Nanobody recognition of ribonuclease YobL

The target was ribonuclease YobL from Streptococcus: MSIEKTNQSDLKVSMTKIENEHSSFNPNQRLEVNRESELKGEESALHEKTPLNQHDKQELKTETGWSESIVDNIRWKEEAAVYKGLNVIEKDVNGRAYFQRIDIDYNITDEFGKTNKERMLEGKAPLMDGKPVELHHIGQKQDSPLAELTHDEHKGNYRLLHEVPPQTSQIDRSAFAKEKANYWKMRGEEI

The starting nanobody, numbered sequentially like the target, was: QVQLQESGGGLVQPGGSLRLSCAASGSDISDHAMGWYRQVPGKERELVATILTDGSTNFADSARGRFTISRGNAKNTVYLQMNNLKPEDTAVYYCWSKKLNSPQPPTWGQGTQVTVSS

Co-folded model of the target and the binder:
Amino acid sequence: MSIEKTNQSDLKVSMTKIENEHSSFNPNQRLEVNRESELKGEESALHEKTPLNQHDKQELKTETGWSESIVDNIRWKEEAAVYKGLNVIEKDVNGRAYFQRIDIDYNITDEFGKTNKERMLEGKAPLMDGKPVELHHIGQKQDSPLAELTHDEHKGNYRLLHEVPPQTSQIDRSAFAKEKANYWKMRGEEI
Amino acid sequence: QVQLQESGGGLVQPGGSLRLSCAASGSDISDHAMGWYRQVPGKERELVATILTDGSTNFADSARGRFTISRGNAKNTVYLQMNNLKPEDTAVYYCWSKKLNSPQPPTWGQGTQVTVSS
Repeated sequence: MSIEKTNQSDLKVSMTKIENEHSSFNPNQRLEVNRESELKGEESALHEKTPLNQHDKQELKTETGWSESIVDNIRWKEEAAVYKGLNVIEKDVNGRAYFQRIDIDYNITDEFGKTNKERMLEGKAPLMDGKPVELHHIGQKQDSPLAELTHDEHKGNYRLLHEVPPQTSQIDRSAFAKEKANYWKMRGEEI
Repeated sequence: QVQLQESGGGLVQPGGSLRLSCAASGSDISDHAMGWYRQVPGKERELVATILTDGSTNFADSARGRFTISRGNAKNTVYLQMNNLKPEDTAVYYCWSKKLNSPQPPTWGQGTQVTVSS
């Protein structure tokens, strides 16, 4: 599945997006480079991922106000740029950090007439652009912070948000499904 | 690019009230989410309240029921009304602004001290 390279804002993080699933093919998209065909081959295949050093983490903390918990789980400068572009704020919920959306319309209804608030009170994710908001593990560990992403944001930034190739998952899907339901319910109760 | 200046902090007795103001300049805040964080020395900043472009609000549990937040877009200013203040509300309060649909990081004010002490 080719990624995407479409449509983002033309801000310089156009990297944007990316891949995934679980699929086995992970083509990459690359910025312009002034070198010959060998570099062009690599160039067309990948996004670059630049690790954060300690200076970068401190700068990020100062710039964004994000907690150490968030910043320590961000692996790449390009990943941080994805989160900076989201309409989210950090909130601590029971000792765990979340990037929570600030642009959910709680009154939009689903196909059964339930509002987003009603959906959340039942433990379901709210809808944005007709699709459930997704919780992404920042750092891809069971207890790492979570980010609320629209489907398109998660899909379009897959390669920047995940290891490529994928590592063995550290996430218990059954436990996480229950955790998600409880989270949305608590969030709905705060509205 | 927006710049934020807080005012209205000070010393107040428990049970008292303060109103913080955050005057924005350099840019119109009508397309910004606005809010207040607070920070006690040695601790991380914590969210206190947010107000979105459509006027909807959200509050930290510690503030809900005691604080209200409002925006005067014509005055390019955001307000935090803090009632029934408690010693644990003592902190530096920072105004915060995030332009929606923008890759720019949030903008912070310089902070105003609130001290609740008998």

All structures and effects described here came from computation, and none was measured in an experiment.

The first step, N101Q in the nanobody's CDR3, was predicted to bind far worse than the starting design, which stayed the baseline. N101 had hydrogen-bonded to target N87 through both its backbone and its side chain. Glutamine keeps the amide but carries it one carbon farther out, and no reliable complex emerged, suggesting that the site needs an exact reach.

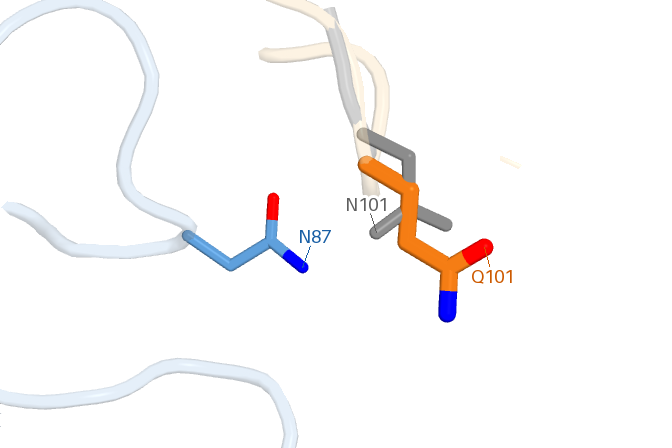
N101Q beside target N87, with the old side chain gray, the new one orange and the target's residues blue. In every panel, a dashed line is a polar contact in that particular model; the text goes by what most predictions agree on, which may be fewer bonds.

L100G, at the neighbouring CDR3 position, was also predicted to bind far worse. Leucine had rested against N87 and I102 in the target's loops. Glycine offers no side chain to cover that surface, which may be why the variant could not be placed with confidence.

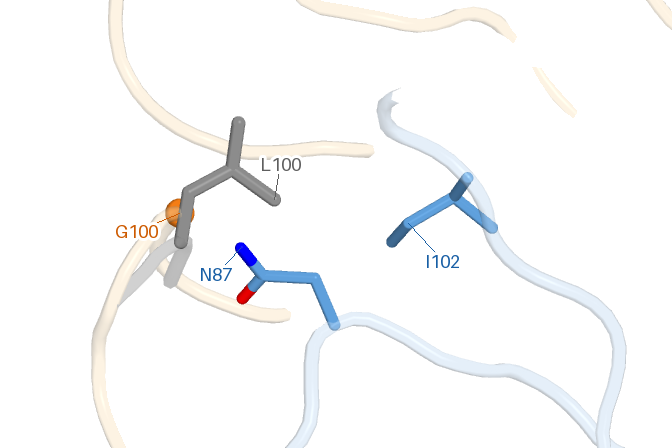
L100G laid onto the earlier design's pose, with target N87 and I102.

With P105H, farther along CDR3, predicted binding was about the same, and proline was retained. Histidine lay against the target's helical E63 as proline had, although the hydrogen bond from binder K98 to the backbone of target K84 disappeared. The E63 contact apparently did not require proline's ring.

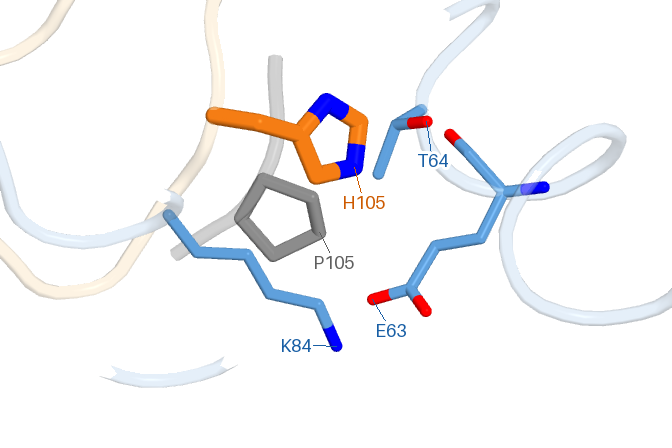
P105H with target E63, T64 and K84.

P103G likewise left predicted binding essentially unchanged and was not kept. Both residues at this CDR3 position only grazed target K84 and G85, so there was probably little packing to lose. A new contact between framework E44 and target E68 brought no evident benefit.

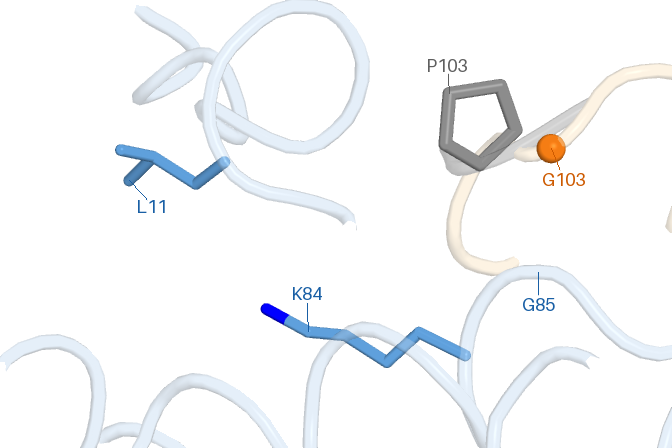
P103G with target L11, K84 and G85.

The next substitution, L100N, was predicted to bind far worse and gave no dependable pose. Asparagine is close to leucine in shape but polar, so size alone seemed insufficient against target N87 and I102. A nonpolar surface was the likely requirement.

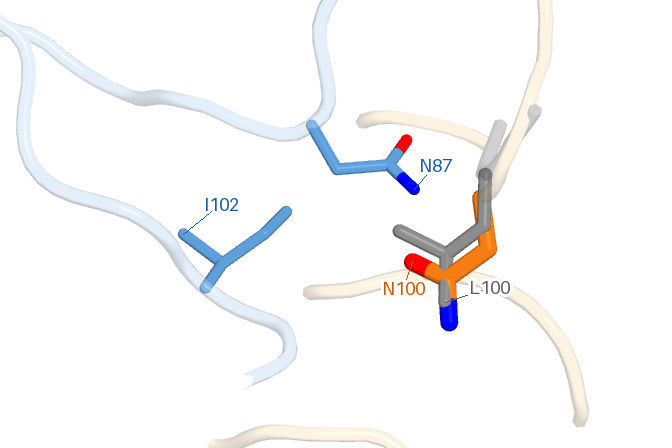
L100N with target N87 and I102.

For P106A in CDR3, the prediction was level with the baseline, and proline stayed. Alanine gave up the packing on target T64 and merely brushed E63. New contacts may have compensated: binder Y37 and W108 hydrogen-bonded to the backbone of target E90 and T64, respectively, and binder P105 met target K84.

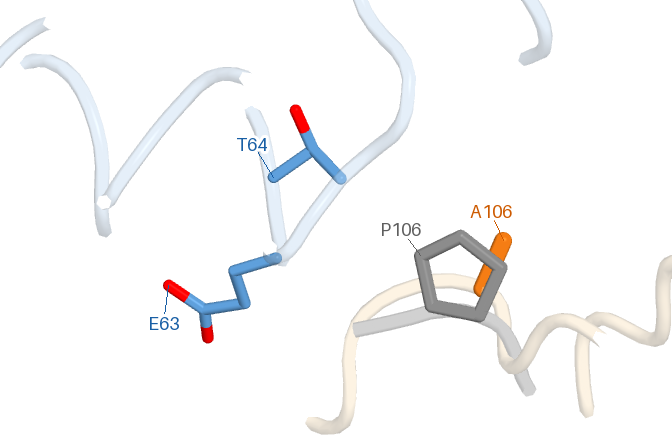
P106A with target E63 and T64.

L100S was predicted to bind far worse, again without a trustworthy complex. Serine is both small and polar, a poor substitute for leucine's cover over target N87 and I102. Together, the three replacements pointed to a need for hydrophobic bulk here.

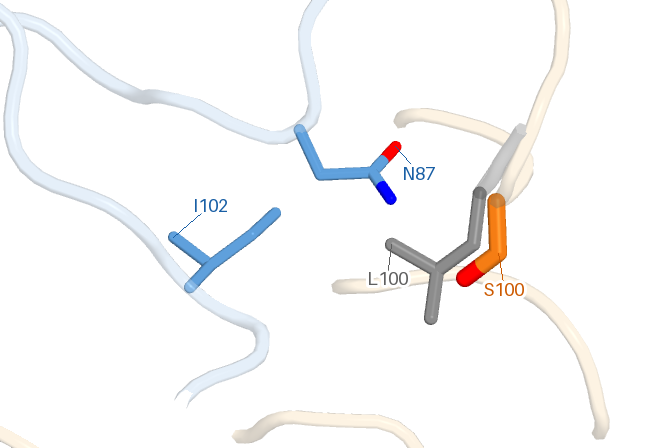
L100S laid onto the earlier design's pose, with target N87 and I102.

P105V made no appreciable difference to predicted binding. The compact valine kept the contact with target E63 and added one with K84, while A33 in CDR1 settled against target I102. The extra contacts did not amount to an advantage, and the starting design remained the baseline.

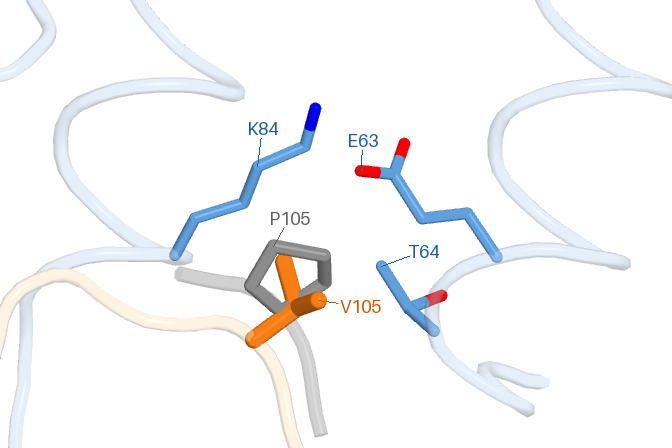
P105V with target E63, T64 and K84.

The P103Y variant was predicted to bind better and became the baseline. Where proline had hardly reached target K84 and G85, tyrosine packed on G85. A glycine in a helix leaves an open patch that a flat ring can cover, which plausibly explains the gain. N58 in CDR2 also acquired a hydrogen bond to target K91.

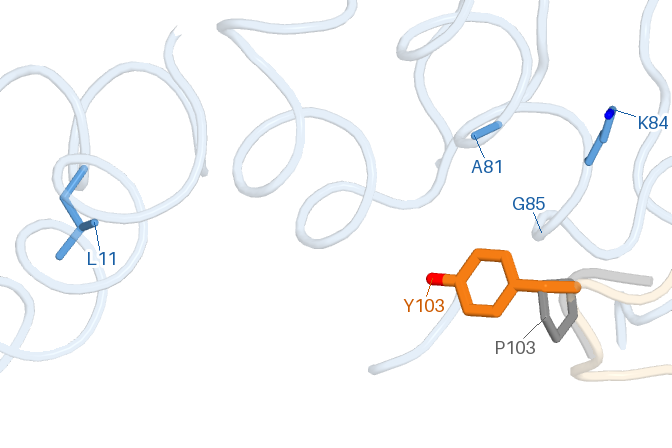
P103Y with target L11, A81, K84 and G85.

On this new baseline, P106S was predicted to bind worse and was dropped. Like alanine, serine lost the packing on target T64 and only skimmed E63, but this time no new contacts appeared. Binder P105 also came away from target E63, and binder T50 from target I89. The uncompensated losses may account for the difference, although the two substitutions were made on different baselines.

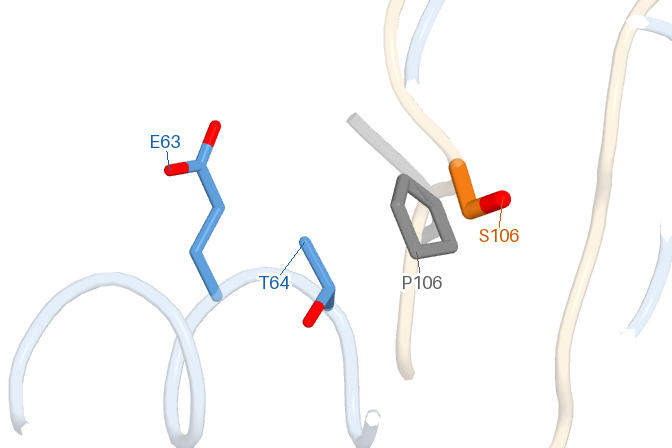
P106S with target E63 and T64.

A far worse binding prediction followed P105R, for which no credible pose was found. Proline had packed on target E63, and a positive charge might seem a natural partner for that glutamate. Arginine is much longer than the tolerated histidine and valine, however, and may have fitted poorly or been repelled by nearby target K84.

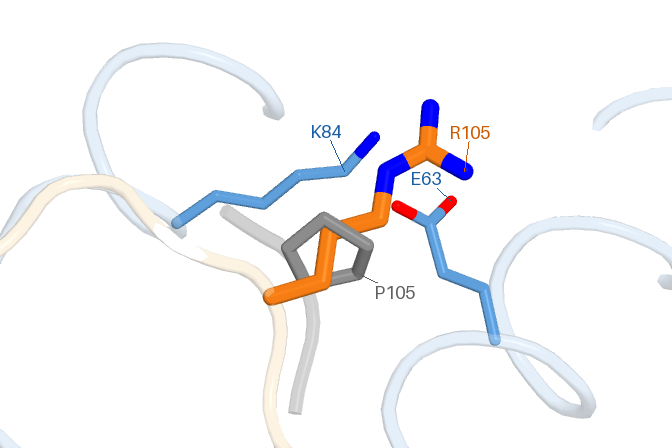
P105R with target E63 and K84.

K98Y in CDR3 was predicted to bind worse, so lysine stayed. Tyrosine exchanged the hydrogen bond to the backbone of target K84 for one to that of L86, and packed on N87 and I102. The pose shifted, and the framework gained contacts, including a salt bridge from E44 to target K61. Meanwhile binder T50, P106 and W108 lost interactions with target I89, T64 and E63, respectively. The ring seemingly won its contacts at the expense of the wider fit.

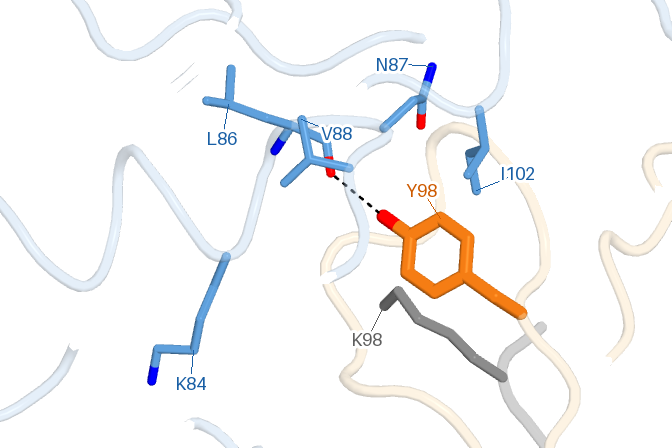
K98Y with target K84, L86, N87, V88 and I102.

N101L was predicted to bind far worse, and the model found no convincing arrangement for it. Leucine approximates asparagine's shape but cannot make its side-chain hydrogen bond to target N87. Taken with the glutamine result, this implied that both polarity and length mattered.

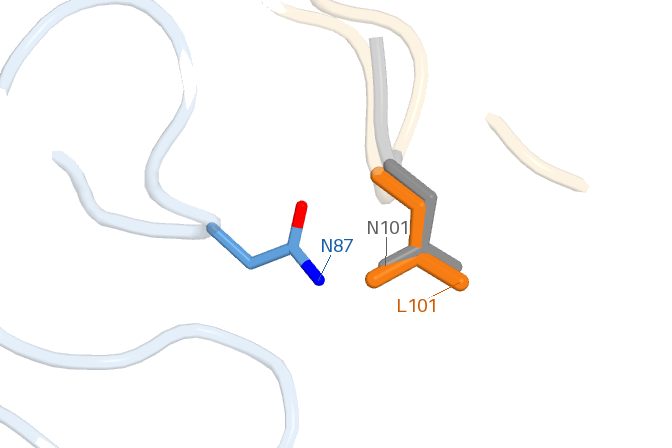
N101L laid onto the earlier design's pose, with target N87.

In CDR2, L52I was predicted to bind better and joined P103Y in the baseline. Both isomers packed on target I102, so the contacts alone did not explain the improvement. Isoleucine branches closer to the backbone and may have presented a better-matched hydrophobic surface.

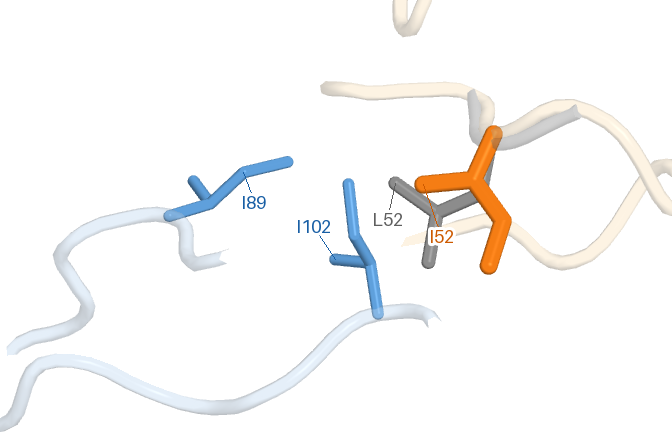
L52I with target I89 and I102, the old binder laid onto the new pose.

N58S, also in CDR2, was predicted to bind far better and was carried forward. Asparagine had packed against and hydrogen-bonded to target K91, whereas serine made only a glancing contact with E190. The pose shifted: binder A33 met target I102, framework L47 met target I89, and framework Y37 hydrogen-bonded to the backbone of target E90. Binder R64 moved away from the like-charged target K91, while binder W108 lost a hydrogen bond to the backbone of target E63. The smaller side chain probably let the nanobody sit more favorably against the target's strand, outweighing the lost bonds.

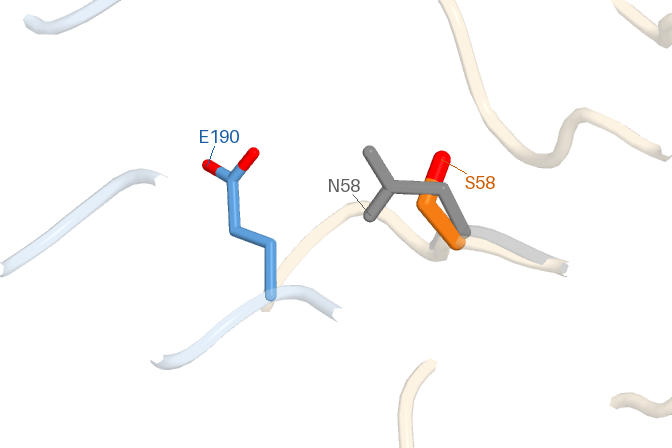
N58S with target E190, the old binder laid onto the new pose.

S102A in CDR3 was predicted to bind far worse and was not adopted. Serine had only brushed target K84 and G85, and alanine lay marginally against I3 in a shifted pose. Binder S58 gained a hydrogen bond to target K91, but binder R64 again approached that lysine's positive charge. Binder Y37 lost its bond to target E90, and binder K98 its packing on target I102. Serine's own contacts hardly explained so large an effect, though its hydroxyl may have helped to shape the loop.

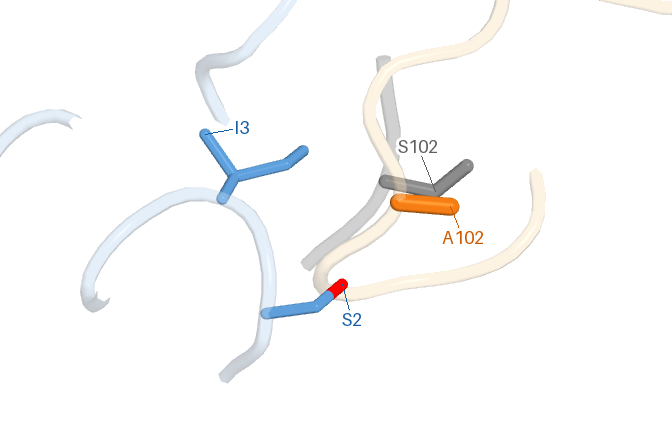
S102A with target S2 and I3.

The best design, L52I+N58S+P103Y, was predicted to bind far better than the start, with a confidently modelled interface. Its sequence was: QVQLQESGGGLVQPGGSLRLSCAASGSDISDHAMGWYRQVPGKERELVATIITDGSTSFADSARGRFTISRGNAKNTVYLQMNNLKPEDTAVYYCWSKKLNSYQPPTWGQGTQVTVSS

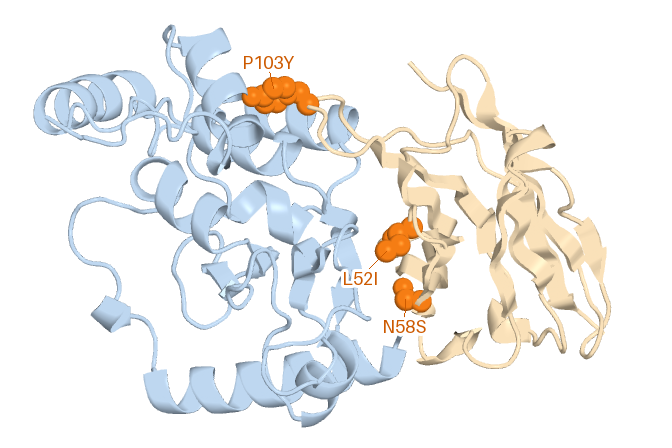
The whole final complex, with the target pale blue, the binder pale orange and the side chains that differ from the start as orange spheres.

Overall, the predictions favored a precise CDR3 fit around target N87, with hydrophobic leucine at binder position 100 and the short amide of asparagine at 101. They also favored serine at 102, an aromatic ring at 103 over target G85, and lysine at 98 bonded to the backbone of target K84. Target I102 and I89 were covered largely by nonpolar and aromatic groups from binder A33, Y37, L47, I52 and W96, of which only position 52 was varied. A small serine at 58 was preferred even at the cost of a hydrogen bond to target K91.

Near target E63 and T64, binder position 105 accepted proline, valine or histidine, and 106 accepted proline or alanine. The predictions argued against small or polar residues at 100, glutamine or leucine at 101, alanine at 102, tyrosine at 98, arginine at 105 and serine at 106. Added contacts were a poor guide on their own, and the way the whole nanobody sat on the target appeared to matter more.